A glutamate sat near the middle of a charged strand on the target, with two valines just before it and a serine, another glutamate and a lysine just after. A binder for this site had to satisfy both charged and greasy neighbors. The target was a bacterial dinitrogenase iron-molybdenum cofactor biosynthesis domain-containing protein, and the binder was a nanobody. Every structure and every outcome described here was computed by a model; nothing was measured at the bench.

Target sequence: MKVAIPIFGPRVSPRFDYAPGLLLFKLEDGKVVESEKFSLQAWDRLQRMQKLHDLGVQTLICGGIDGHSARILSDSGIRVIAWVAGEAEEAMRCFLRGKLRPGVELCPRCRRGQRRGRRFPWE
Starting binder sequence: QVQLVESGGGLVQPGGSLRLSCAASGFSVSTSNMGWFRQDPGKEREFVAALSDDGNLPAYADSVKGRFTISRDNAKNTLYLQMNNPKPEDTAVYYCARGREGIWSVREEAYEYWGQGTQVTVSS

The two are predicted to dock like this:
Amino acid sequence: MKVAIPIFGPRVSPRFDYAPGLLLFKLEDGKVVESEKFSLQAWDRLQRMQKLHDLGVQTLICGGIDGHSARILSDSGIRVIAWVAGEAEEAMRCFLRGKLRPGVELCPRCRRGQRRGRRFPWE
Amino acid sequence: QVQLVESGGGLVQPGGSLRLSCAASGFSVSTSNMGWFRQDPGKEREFVAALSDDGNLPAYADSVKGRFTISRDNAKNTLYLQMNNPKPEDTAVYYCARGREGIWSVREEAYEYWGQGTQVTVSS
Repeated sequence: MKVAIPIFGPRVSPRFDYAPGLLLFKLEDGKVVESEKFSLQAWDRLQRMQKLHDLGVQTLICGGIDGHSARILSDSGIRVIAWVAGEAEEAMRCFLRGKLRPGVELCPRCRRGQRRGRRFPWE
Repeated sequence: QVQLVESGGGLVQPGGSLRLSCAASGFSVSTSNMGWFRQDPGKEREFVAALSDDGNLPAYADSVKGRFTISRDNAKNTLYLQMNNPKPEDTAVYYCARGREGIWSVREEAYEYWGQGTQVTVSS
């Protein structure tokens, strides 16, 4: 299974259509076995959507995306999980647990709850 | 030009520990996707662990998860494999590898530069 995340540095890009990069994850047996970074800087909106199709992307995890682009991708069989904010690798981990939802904001230090009395146990 | 030199192998008792080092030259480990693989004689190379170029995505083979830890020291330009609680089936030649630009993978085909290996033997 292939999952793509438009990125700005280490984070999910706030905008699909302006993302400078793309992380492509390959999953086997529910595990990430490979990832590849691509530049998107030279590509318009249509070219970006065509690239996702050509890469065989099955799920797109992204930030802001216009309704037209989201509909086109969904009609082509790409599952779109939009309006995700935070670190791209955290979004991927949340997706693997089956817990990633549209509109979620990922906070690396606060993902368990909004205010906690203790930090993460591993800290 | 690009070189990877493994060290720290040897004989270890089950339940003990051993740390493998991979000294890199000709490139920076801090900007590279790095991995550890191992091989028994007559078998294909087996994935052990990988670490992403930014250091935030470690992966482990199921057979070593919870016992081995991949890490790096950017100042020493060195990759490590900490082997805790080794078992006889961990006996192998261990190889350090550097992946192709922009590709992180658990698959050996994504790695273009390899060390010469260091033998680890876990006594029975």

Residues were numbered sequentially along each chain. The glutamate was the target's Glu34, in the stretch Val32, Val33, Glu34, Ser35, Glu36, Lys37. In the starting model, the binder's third loop ran along it. Gly102, Trp104 and Val106 paired backbone to backbone with Lys37, Ser35 and Val33, while Arg107 formed a salt bridge with Glu28. Two binder aspartates, Asp53 in the second loop and Asp62 in the framework, formed salt bridges with Lys37 and Lys31. Each design below altered the best binder so far, called the parent.

The first design carried p.Ser105Arg and p.Val106Phe, both in the third loop. With these changes introduced into the binder, binding to the target was predicted to weaken greatly. In the parent, Ser105 hydrogen-bonded to Glu34 and Val106 packed against Val33. The model found no dependable placement for the variant, so its new contacts could not be read. Both replacements were much bulkier, and crowding may have been the trouble. The parent was kept.

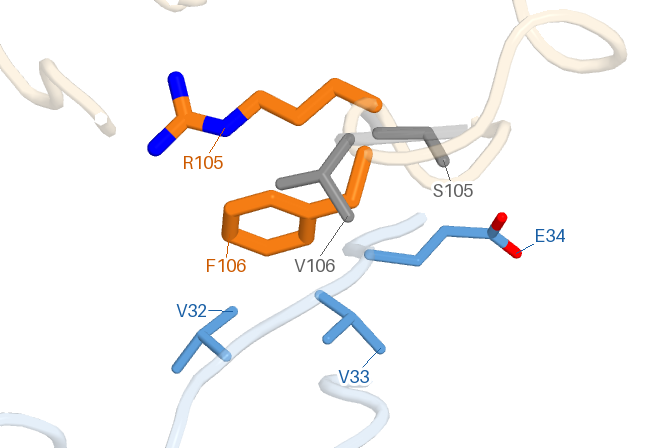
p.Ser105Arg and p.Val106Phe laid onto the parent's pose, with old side chains gray, new ones orange and the target's Val32, Val33 and Glu34 blue. Throughout, dashed lines are the polar contacts of just the one model drawn; the text follows the consensus of the predictions, so the two can differ.

The next design combined p.Trp104Phe and p.Ser105Tyr. It seemed that this pair, placed in the parent, was strongly unfavorable to predicted binding. Trp104 had lain against Val32, Val33 and Glu34, beside Ser105 and its hydrogen bond to Glu34. Again no reliable pose emerged. Phenylalanine offers less surface than tryptophan, which may have mattered, but the larger tyrosine next door could equally have been at fault. The parent stayed unchanged.

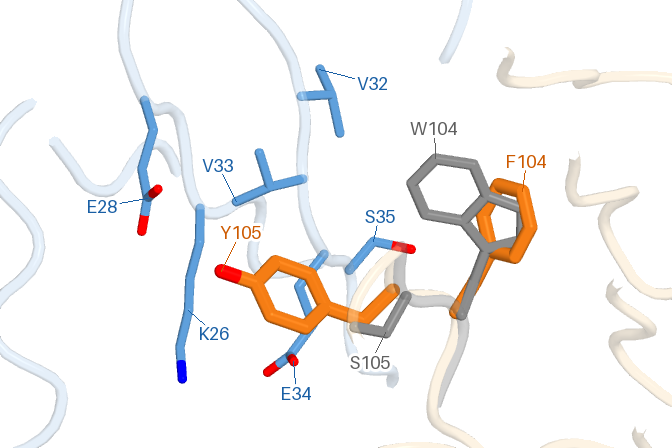
p.Trp104Phe and p.Ser105Tyr laid onto the parent's pose, near the target's Lys26, Glu28, Val32, Val33, Glu34 and Ser35.

Next came p.Trp104Tyr with p.Arg107Asn. In summary, the predicted direction of binding was steeply downward. Tyrosine replaced the broad tryptophan over the valines and Glu34, and neutral asparagine replaced the arginine that had paired with Glu28. The model could not place this variant with confidence either. Losing a positive charge opposite Glu28 was one plausible cause, though the two changes could not be separated. The parent was retained.

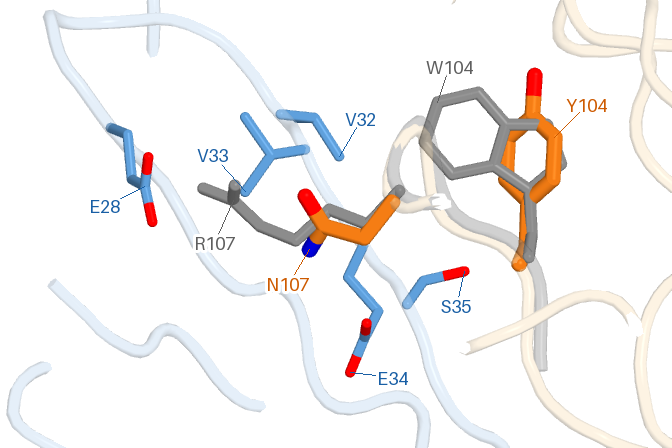
p.Trp104Tyr and p.Arg107Asn laid onto the parent's pose, near the target's Glu28, Val32, Val33, Glu34 and Ser35.

The following design joined p.Gly102Asn and p.Val106Ile. The complex between the target and this variant was predicted to bind more tightly than the parent. Asn102 kept the backbone pairing with Lys37 and added packing against that lysine, which glycine, lacking a side chain, had not supplied. Ile106 kept both the backbone bond and the packing on Val33. The extra side-chain surface may have helped, with the credit unresolved between the two. Both changes were carried forward in the new parent.

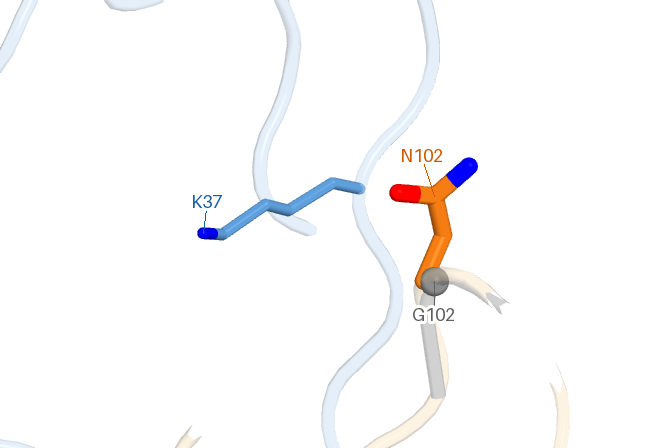
p.Gly102Asn beside the target's Lys37, with the old binder laid onto the new pose.

From that parent, p.Asn102Arg and p.Ile103Phe were made together. With both introduced, binding to the target was predicted to weaken by a large margin. Asn102 had rested against Lys37, and Ile103 against Glu34 and Glu36. No trustworthy pose was obtained. Arginine brought a positive charge toward Lys37, so repulsion may have contributed, but the phenylalanine was not tested apart from it. Neither change was kept.

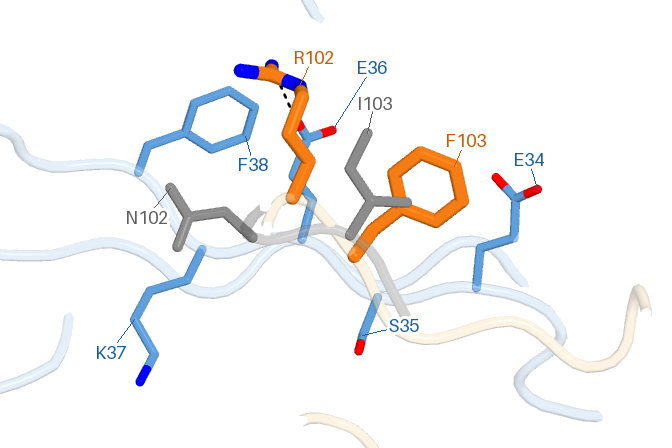
p.Asn102Arg and p.Ile103Phe near the target's Glu34, Ser35, Glu36, Lys37 and Phe38.

The next design held three changes: p.Asn56Gly and p.Pro58Ile in the second loop, and p.Glu108Val in the third. It seemed that the set, placed in the parent, was favorable to predicted binding. None of the three original residues had made a steady contact. Afterward, Gly56 only grazed Glu89 and Arg93, while Ile58 and Val108 still touched nothing consistently. Trp104 shifted, gaining Ser35 and losing Val33. These contacts did not explain the gain. All three changes entered the parent.

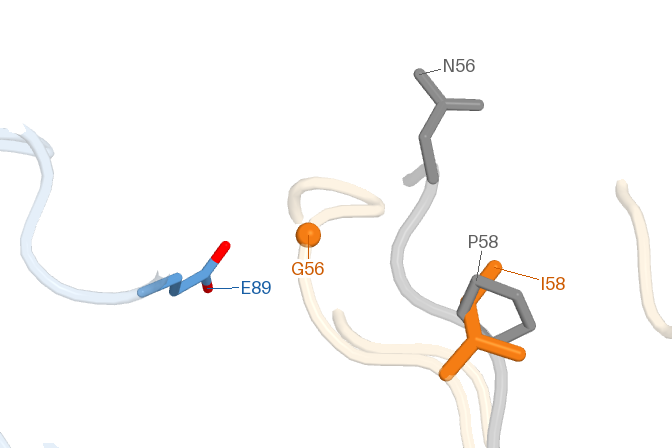
p.Asn56Gly and p.Pro58Ile near the target's Glu89, with the old binder laid onto the new pose.

Then p.Gly56Lys, p.Ile103Tyr and p.Ala110Tyr were combined. In summary, the predicted direction of binding was sharply downward. Yet new contacts appeared: Lys56 formed a salt bridge with Glu87 and lay against Glu89, Tyr103 hydrogen-bonded to Glu34, and Tyr110 brushed Glu34. Trp104 also regained Val33. In exchange, Ser105 lost its packing on Glu34 and its hydrogen bonds to Glu34 and the backbone of Val33. That loss may have outweighed the additions. The parent was kept.

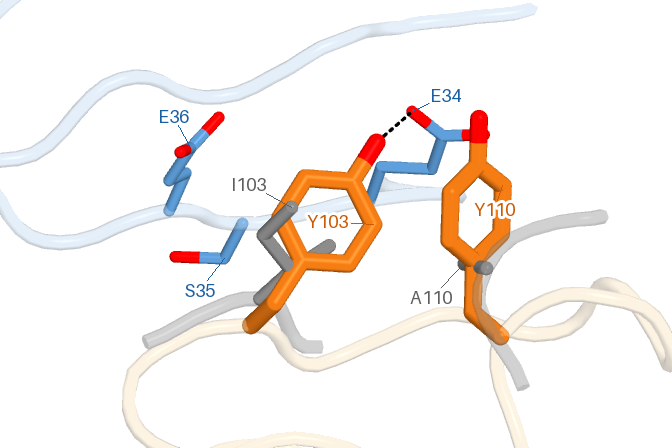
p.Ile103Tyr and p.Ala110Tyr near the target's Glu34, Ser35 and Glu36.

The next design paired p.Asp54Ile with p.Arg107Lys. The complex between the target and this variant was predicted to bind about as tightly as the parent. Asp54 had sat near the like-charged Glu89; Ile54 packed on Pro10 and Glu89 instead. Lys107 preserved the salt bridge with Glu28, as its positive charge would suggest. Ser52 and the backbone of Gly56 gained hydrogen bonds to Glu89, but Asp53 came close to that same negative charge and Trp104 lost Ser35. Gains and losses may have offset one another. Neither change was carried forward.

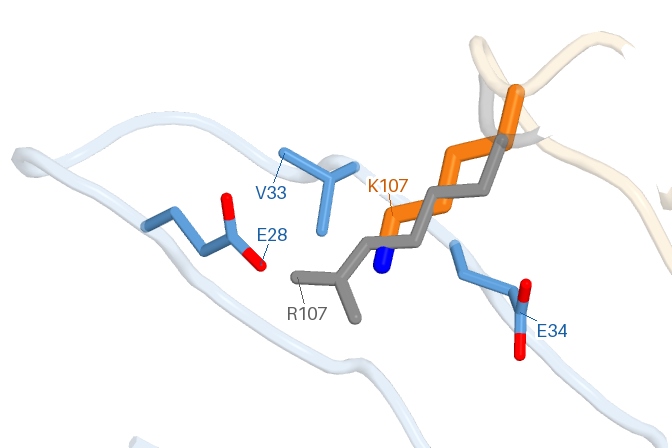
p.Arg107Lys near the target's Glu28, Val33 and Glu34.

Another design introduced p.Trp104Lys and p.Ser105Asp. With these in the binder, binding to the target was predicted to weaken greatly. The parent's Trp104 covered Val32, Glu34 and Ser35, while Ser105 hydrogen-bonded to Glu34 and the backbone of Val33. The variant had no pose that could be trusted. Aspartate would have placed a negative charge near negative Glu34, a likely penalty, while lysine gave up the aromatic surface. The parent remained.

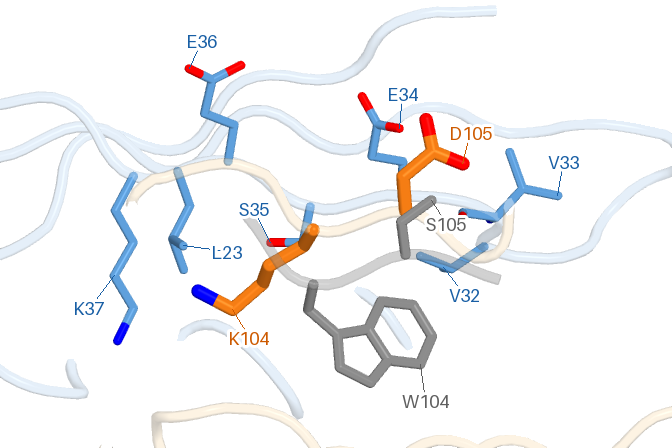
p.Trp104Lys and p.Ser105Asp laid onto the parent's pose, near the target's Leu23, Val32, Val33, Glu34, Ser35, Glu36 and Lys37.

In the second loop, p.Asp54Asn was joined to p.Leu57Lys. It seemed that this pair, placed in the parent, was unfavorable to predicted binding. Asn54 made no steady contact. Leu57 had packed on Phe25, whereas Lys57 formed a salt bridge with Glu89. Meanwhile, the binder's Lys65 came close to Lys31, and Trp104 lost Ser35. The new salt bridge perhaps did not repay the lost greasy contact with Phe25. The design was set aside.

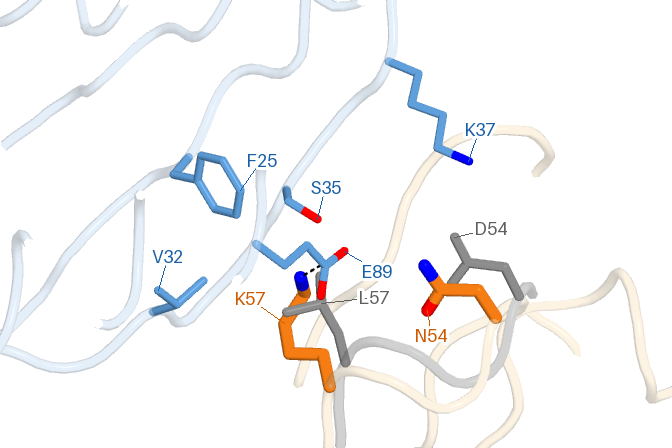
p.Asp54Asn and p.Leu57Lys near the target's Phe25, Val32, Ser35, Lys37 and Glu89.

The next design carried p.Gly55Ile in the second loop and p.Gly99Ser in the third. In summary, the predicted direction of binding was upward. Gly55 had touched nothing steadily; Ile55 packed on Leu23, a match of two greasy side chains. Asp54 left the neighborhood of Glu89 and formed a salt bridge with Lys37. Ser99, like the glycine before it, had no steady contact. The second-loop contacts offered a plausible reason, though the pair was tested only together. Both changes joined the parent.

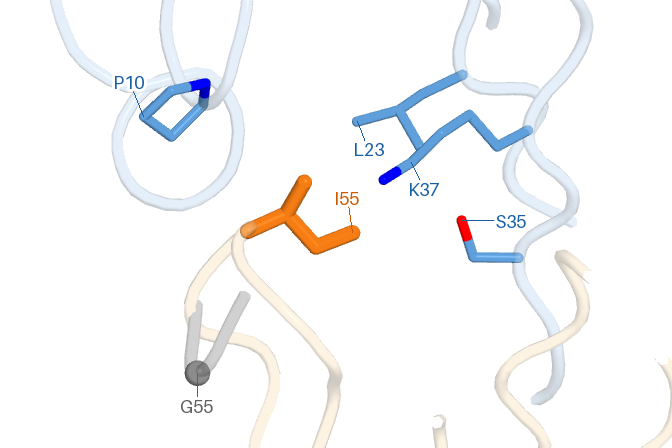
p.Gly55Ile near the target's Pro10, Leu23, Ser35 and Lys37, with the old binder laid onto the new pose.

From this parent, p.Ile103Phe was combined with p.Arg107Leu. The complex between the target and the variant was predicted to bind far less tightly than the parent. Phe103 still packed on Glu34 and Glu36, as isoleucine had. Leu107, however, lost the salt bridge with Glu28 and made only a glancing contact with Glu34. An uncharged side chain could not replace that ionic pairing, which may explain part of the fall. Neither change was kept.

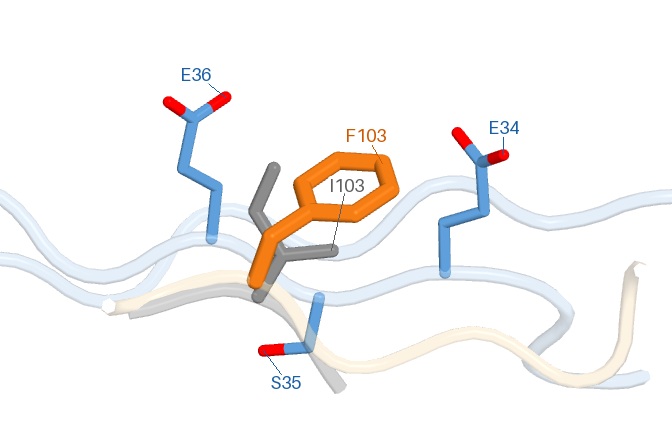
p.Ile103Phe near the target's Glu34, Ser35 and Glu36.

Then came p.Gly56Ser and p.Asn102Asp. With both introduced, binding to the target was predicted to weaken. Ser56 packed more firmly on Glu89, and Asp102 kept the backbone pairing and packing with Lys37. No salt bridge to that lysine appeared, despite the opposite charges. Ile55 lost its contact with Leu23, which may have cost greasy packing. The parent was unchanged.

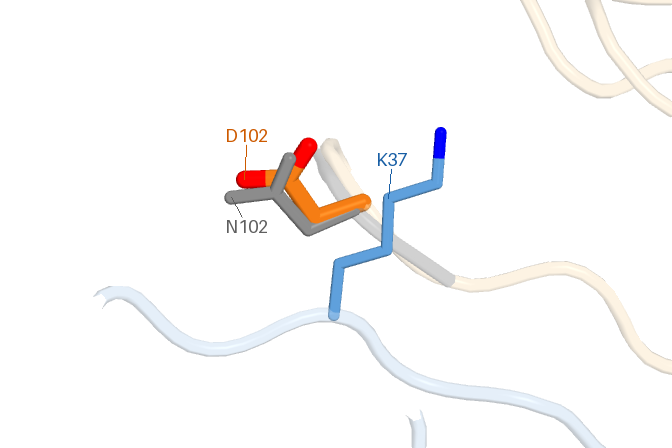
p.Asn102Asp near the target's Lys37.

The next design combined p.Ile103Arg and p.Trp104Tyr. It seemed that these changes, placed in the parent, were unfavorable to predicted binding. Arg103 formed a salt bridge with Glu36 but gave up the packing on Glu34. Tyr104 retained the backbone pairing with Ser35 and packed there, but no longer covered Val32 or Glu34. The smaller aromatic surface was a plausible reason. Both changes were dropped.

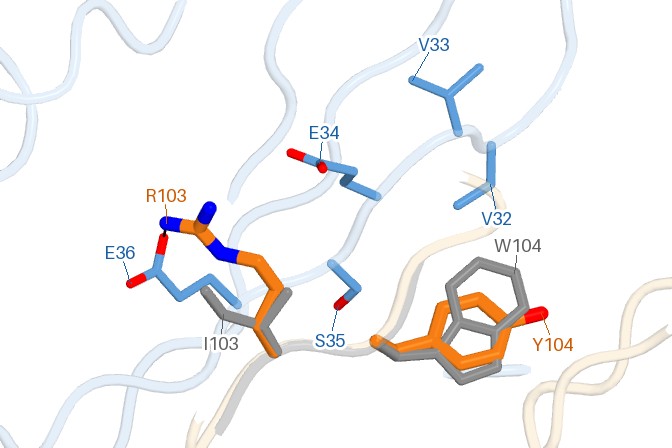
p.Ile103Arg and p.Trp104Tyr near the target's Val32, Val33, Glu34, Ser35 and Glu36.

Another design brought together p.Ile103Val, p.Ile106Ser and p.Arg107Glu. In summary, the predicted direction of binding was downward. Val103 kept its packing on both glutamates. Ser106 kept the backbone pairing with Val33 and added a side-chain hydrogen bond to that residue's backbone, but lost the greasy packing. Glu107 faced Glu28 with a like charge where a salt bridge had been, perhaps the clearest liability. The parent stood.

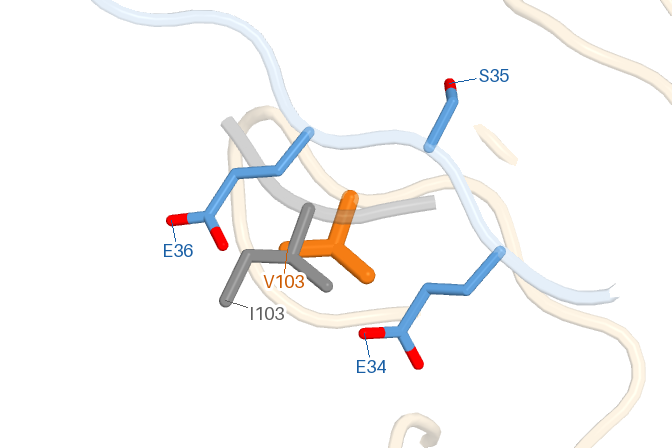
p.Ile103Val near the target's Glu34, Ser35 and Glu36.

The next design paired p.Leu57Tyr with p.Trp104Val. The complex between the target and this variant was predicted to bind much less tightly than the parent. Tyr57 lost the packing on Phe25 and only skimmed Glu89. Val104 kept the backbone bond with Ser35 but none of tryptophan's packing on Val32, Glu34 and Ser35. Valine's small side chain may simply have covered too little. Neither change advanced.

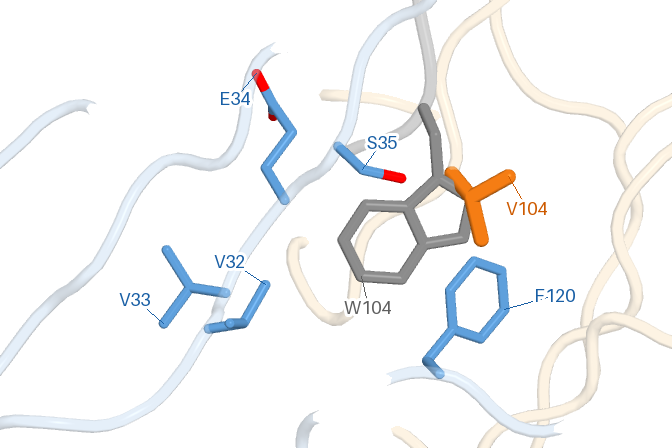
p.Trp104Val near the target's Val32, Val33, Glu34, Ser35 and Phe120.

Then p.Asn102Arg was tried with p.Ile103Tyr. With these introduced, binding to the target was predicted to weaken. Arg102 kept the backbone pairing and packing with Lys37, and Tyr103 added a hydrogen bond to Glu34. Trp104 gained Val33, and Arg107 gained a salt bridge with Glu34 while nearing like-charged Lys26. But Leu57 lost Phe25, and Ser105 lost both its packing on Glu34 and its hydrogen bond to Val33's backbone. Like charges at Arg102 and Lys37 may have added to the cost. The parent was kept.

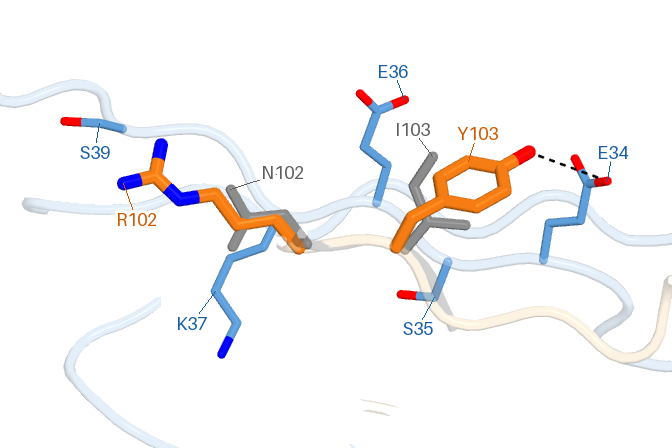
p.Asn102Arg and p.Ile103Tyr near the target's Glu34, Ser35, Glu36, Lys37 and Ser39.

The last design joined p.Ile103Tyr and p.Arg107Ala. It seemed that the pair, placed in the parent, was strongly unfavorable to predicted binding. Tyr103 again hydrogen-bonded to Glu34, and Trp104 gained Val33, but Ser105 lost its hydrogen bond and packing at Glu34. Ala107 touched nothing steadily. Removing the positive charge opposite Glu28 probably hurt, though tyrosine's share remained unknown. The parent was left as it was.

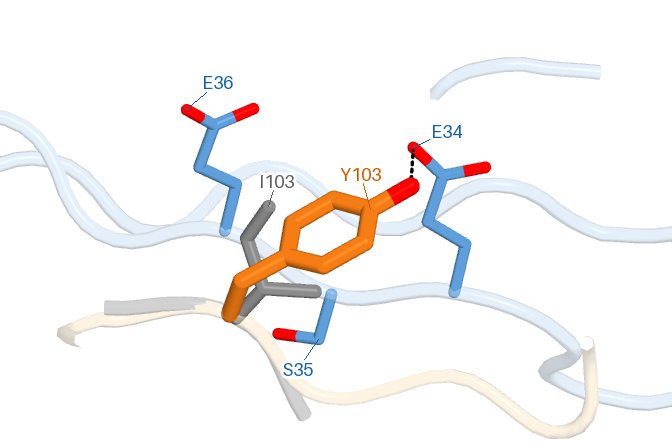
p.Ile103Tyr near the target's Glu34, Ser35 and Glu36.

The overall best was therefore the parent carrying p.Gly55Ile, p.Asn56Gly, p.Pro58Ile, p.Gly99Ser, p.Gly102Asn, p.Val106Ile and p.Glu108Val. Its predicted improvement over the starting binder was large.

Final binder sequence: QVQLVESGGGLVQPGGSLRLSCAASGFSVSTSNMGWFRQDPGKEREFVAALSDDIGLIAYADSVKGRFTISRDNAKNTLYLQMNNPKPEDTAVYYCARSRENIWSIRVEAYEYWGQGTQVTVSS

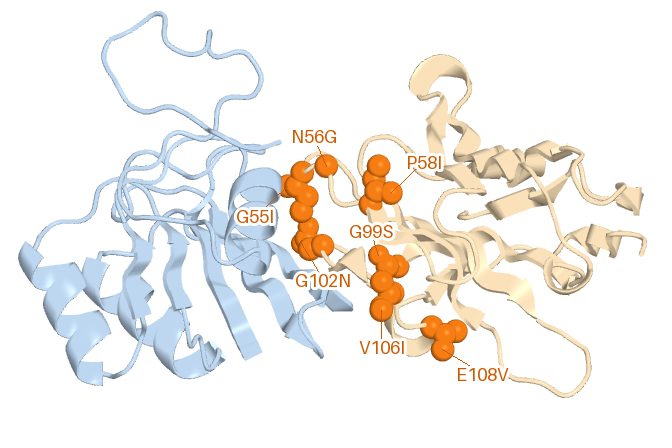
The whole final complex, with the target pale blue, the binder pale orange and the side chains changed from the start shown as orange spheres.

For this target, the predictions favored a third loop that paired along the strand from Val33 to Lys37. Position 104 wanted tryptophan's broad aromatic surface; phenylalanine, tyrosine, lysine and valine all appeared in weaker designs. Position 105 favored small, polar serine beside Glu34, over arginine, tyrosine or aspartate. Position 106 suited valine or isoleucine against Val33, rather than phenylalanine or serine. Position 107 called for a positive charge facing Glu28: lysine appeared in a design that held level, while neutral or negative replacements accompanied losses. Isoleucine at 103 and asparagine at 102 were the best seen, although no replacement there was tested alone.

In the second loop, the predictions favored greasy side chains at 55 and 57, near Leu23 and Phe25, and a small glycine at 56. Aspartates at 53 and 54 suited Lys37, and Asp62 suited Lys31, but 53 and 62 were never varied, and isoleucine at 54 appeared in a design that held level. The benefit of the changes at 58, 99 and 108 remained unexplained by contacts. The main things to avoid were negative charge facing Glu28 or Glu34, bulk at 105, and trading tryptophan's coverage for a single new polar contact. Because every design combined changes, these lessons remained predictions about patterns, not proof for any one residue.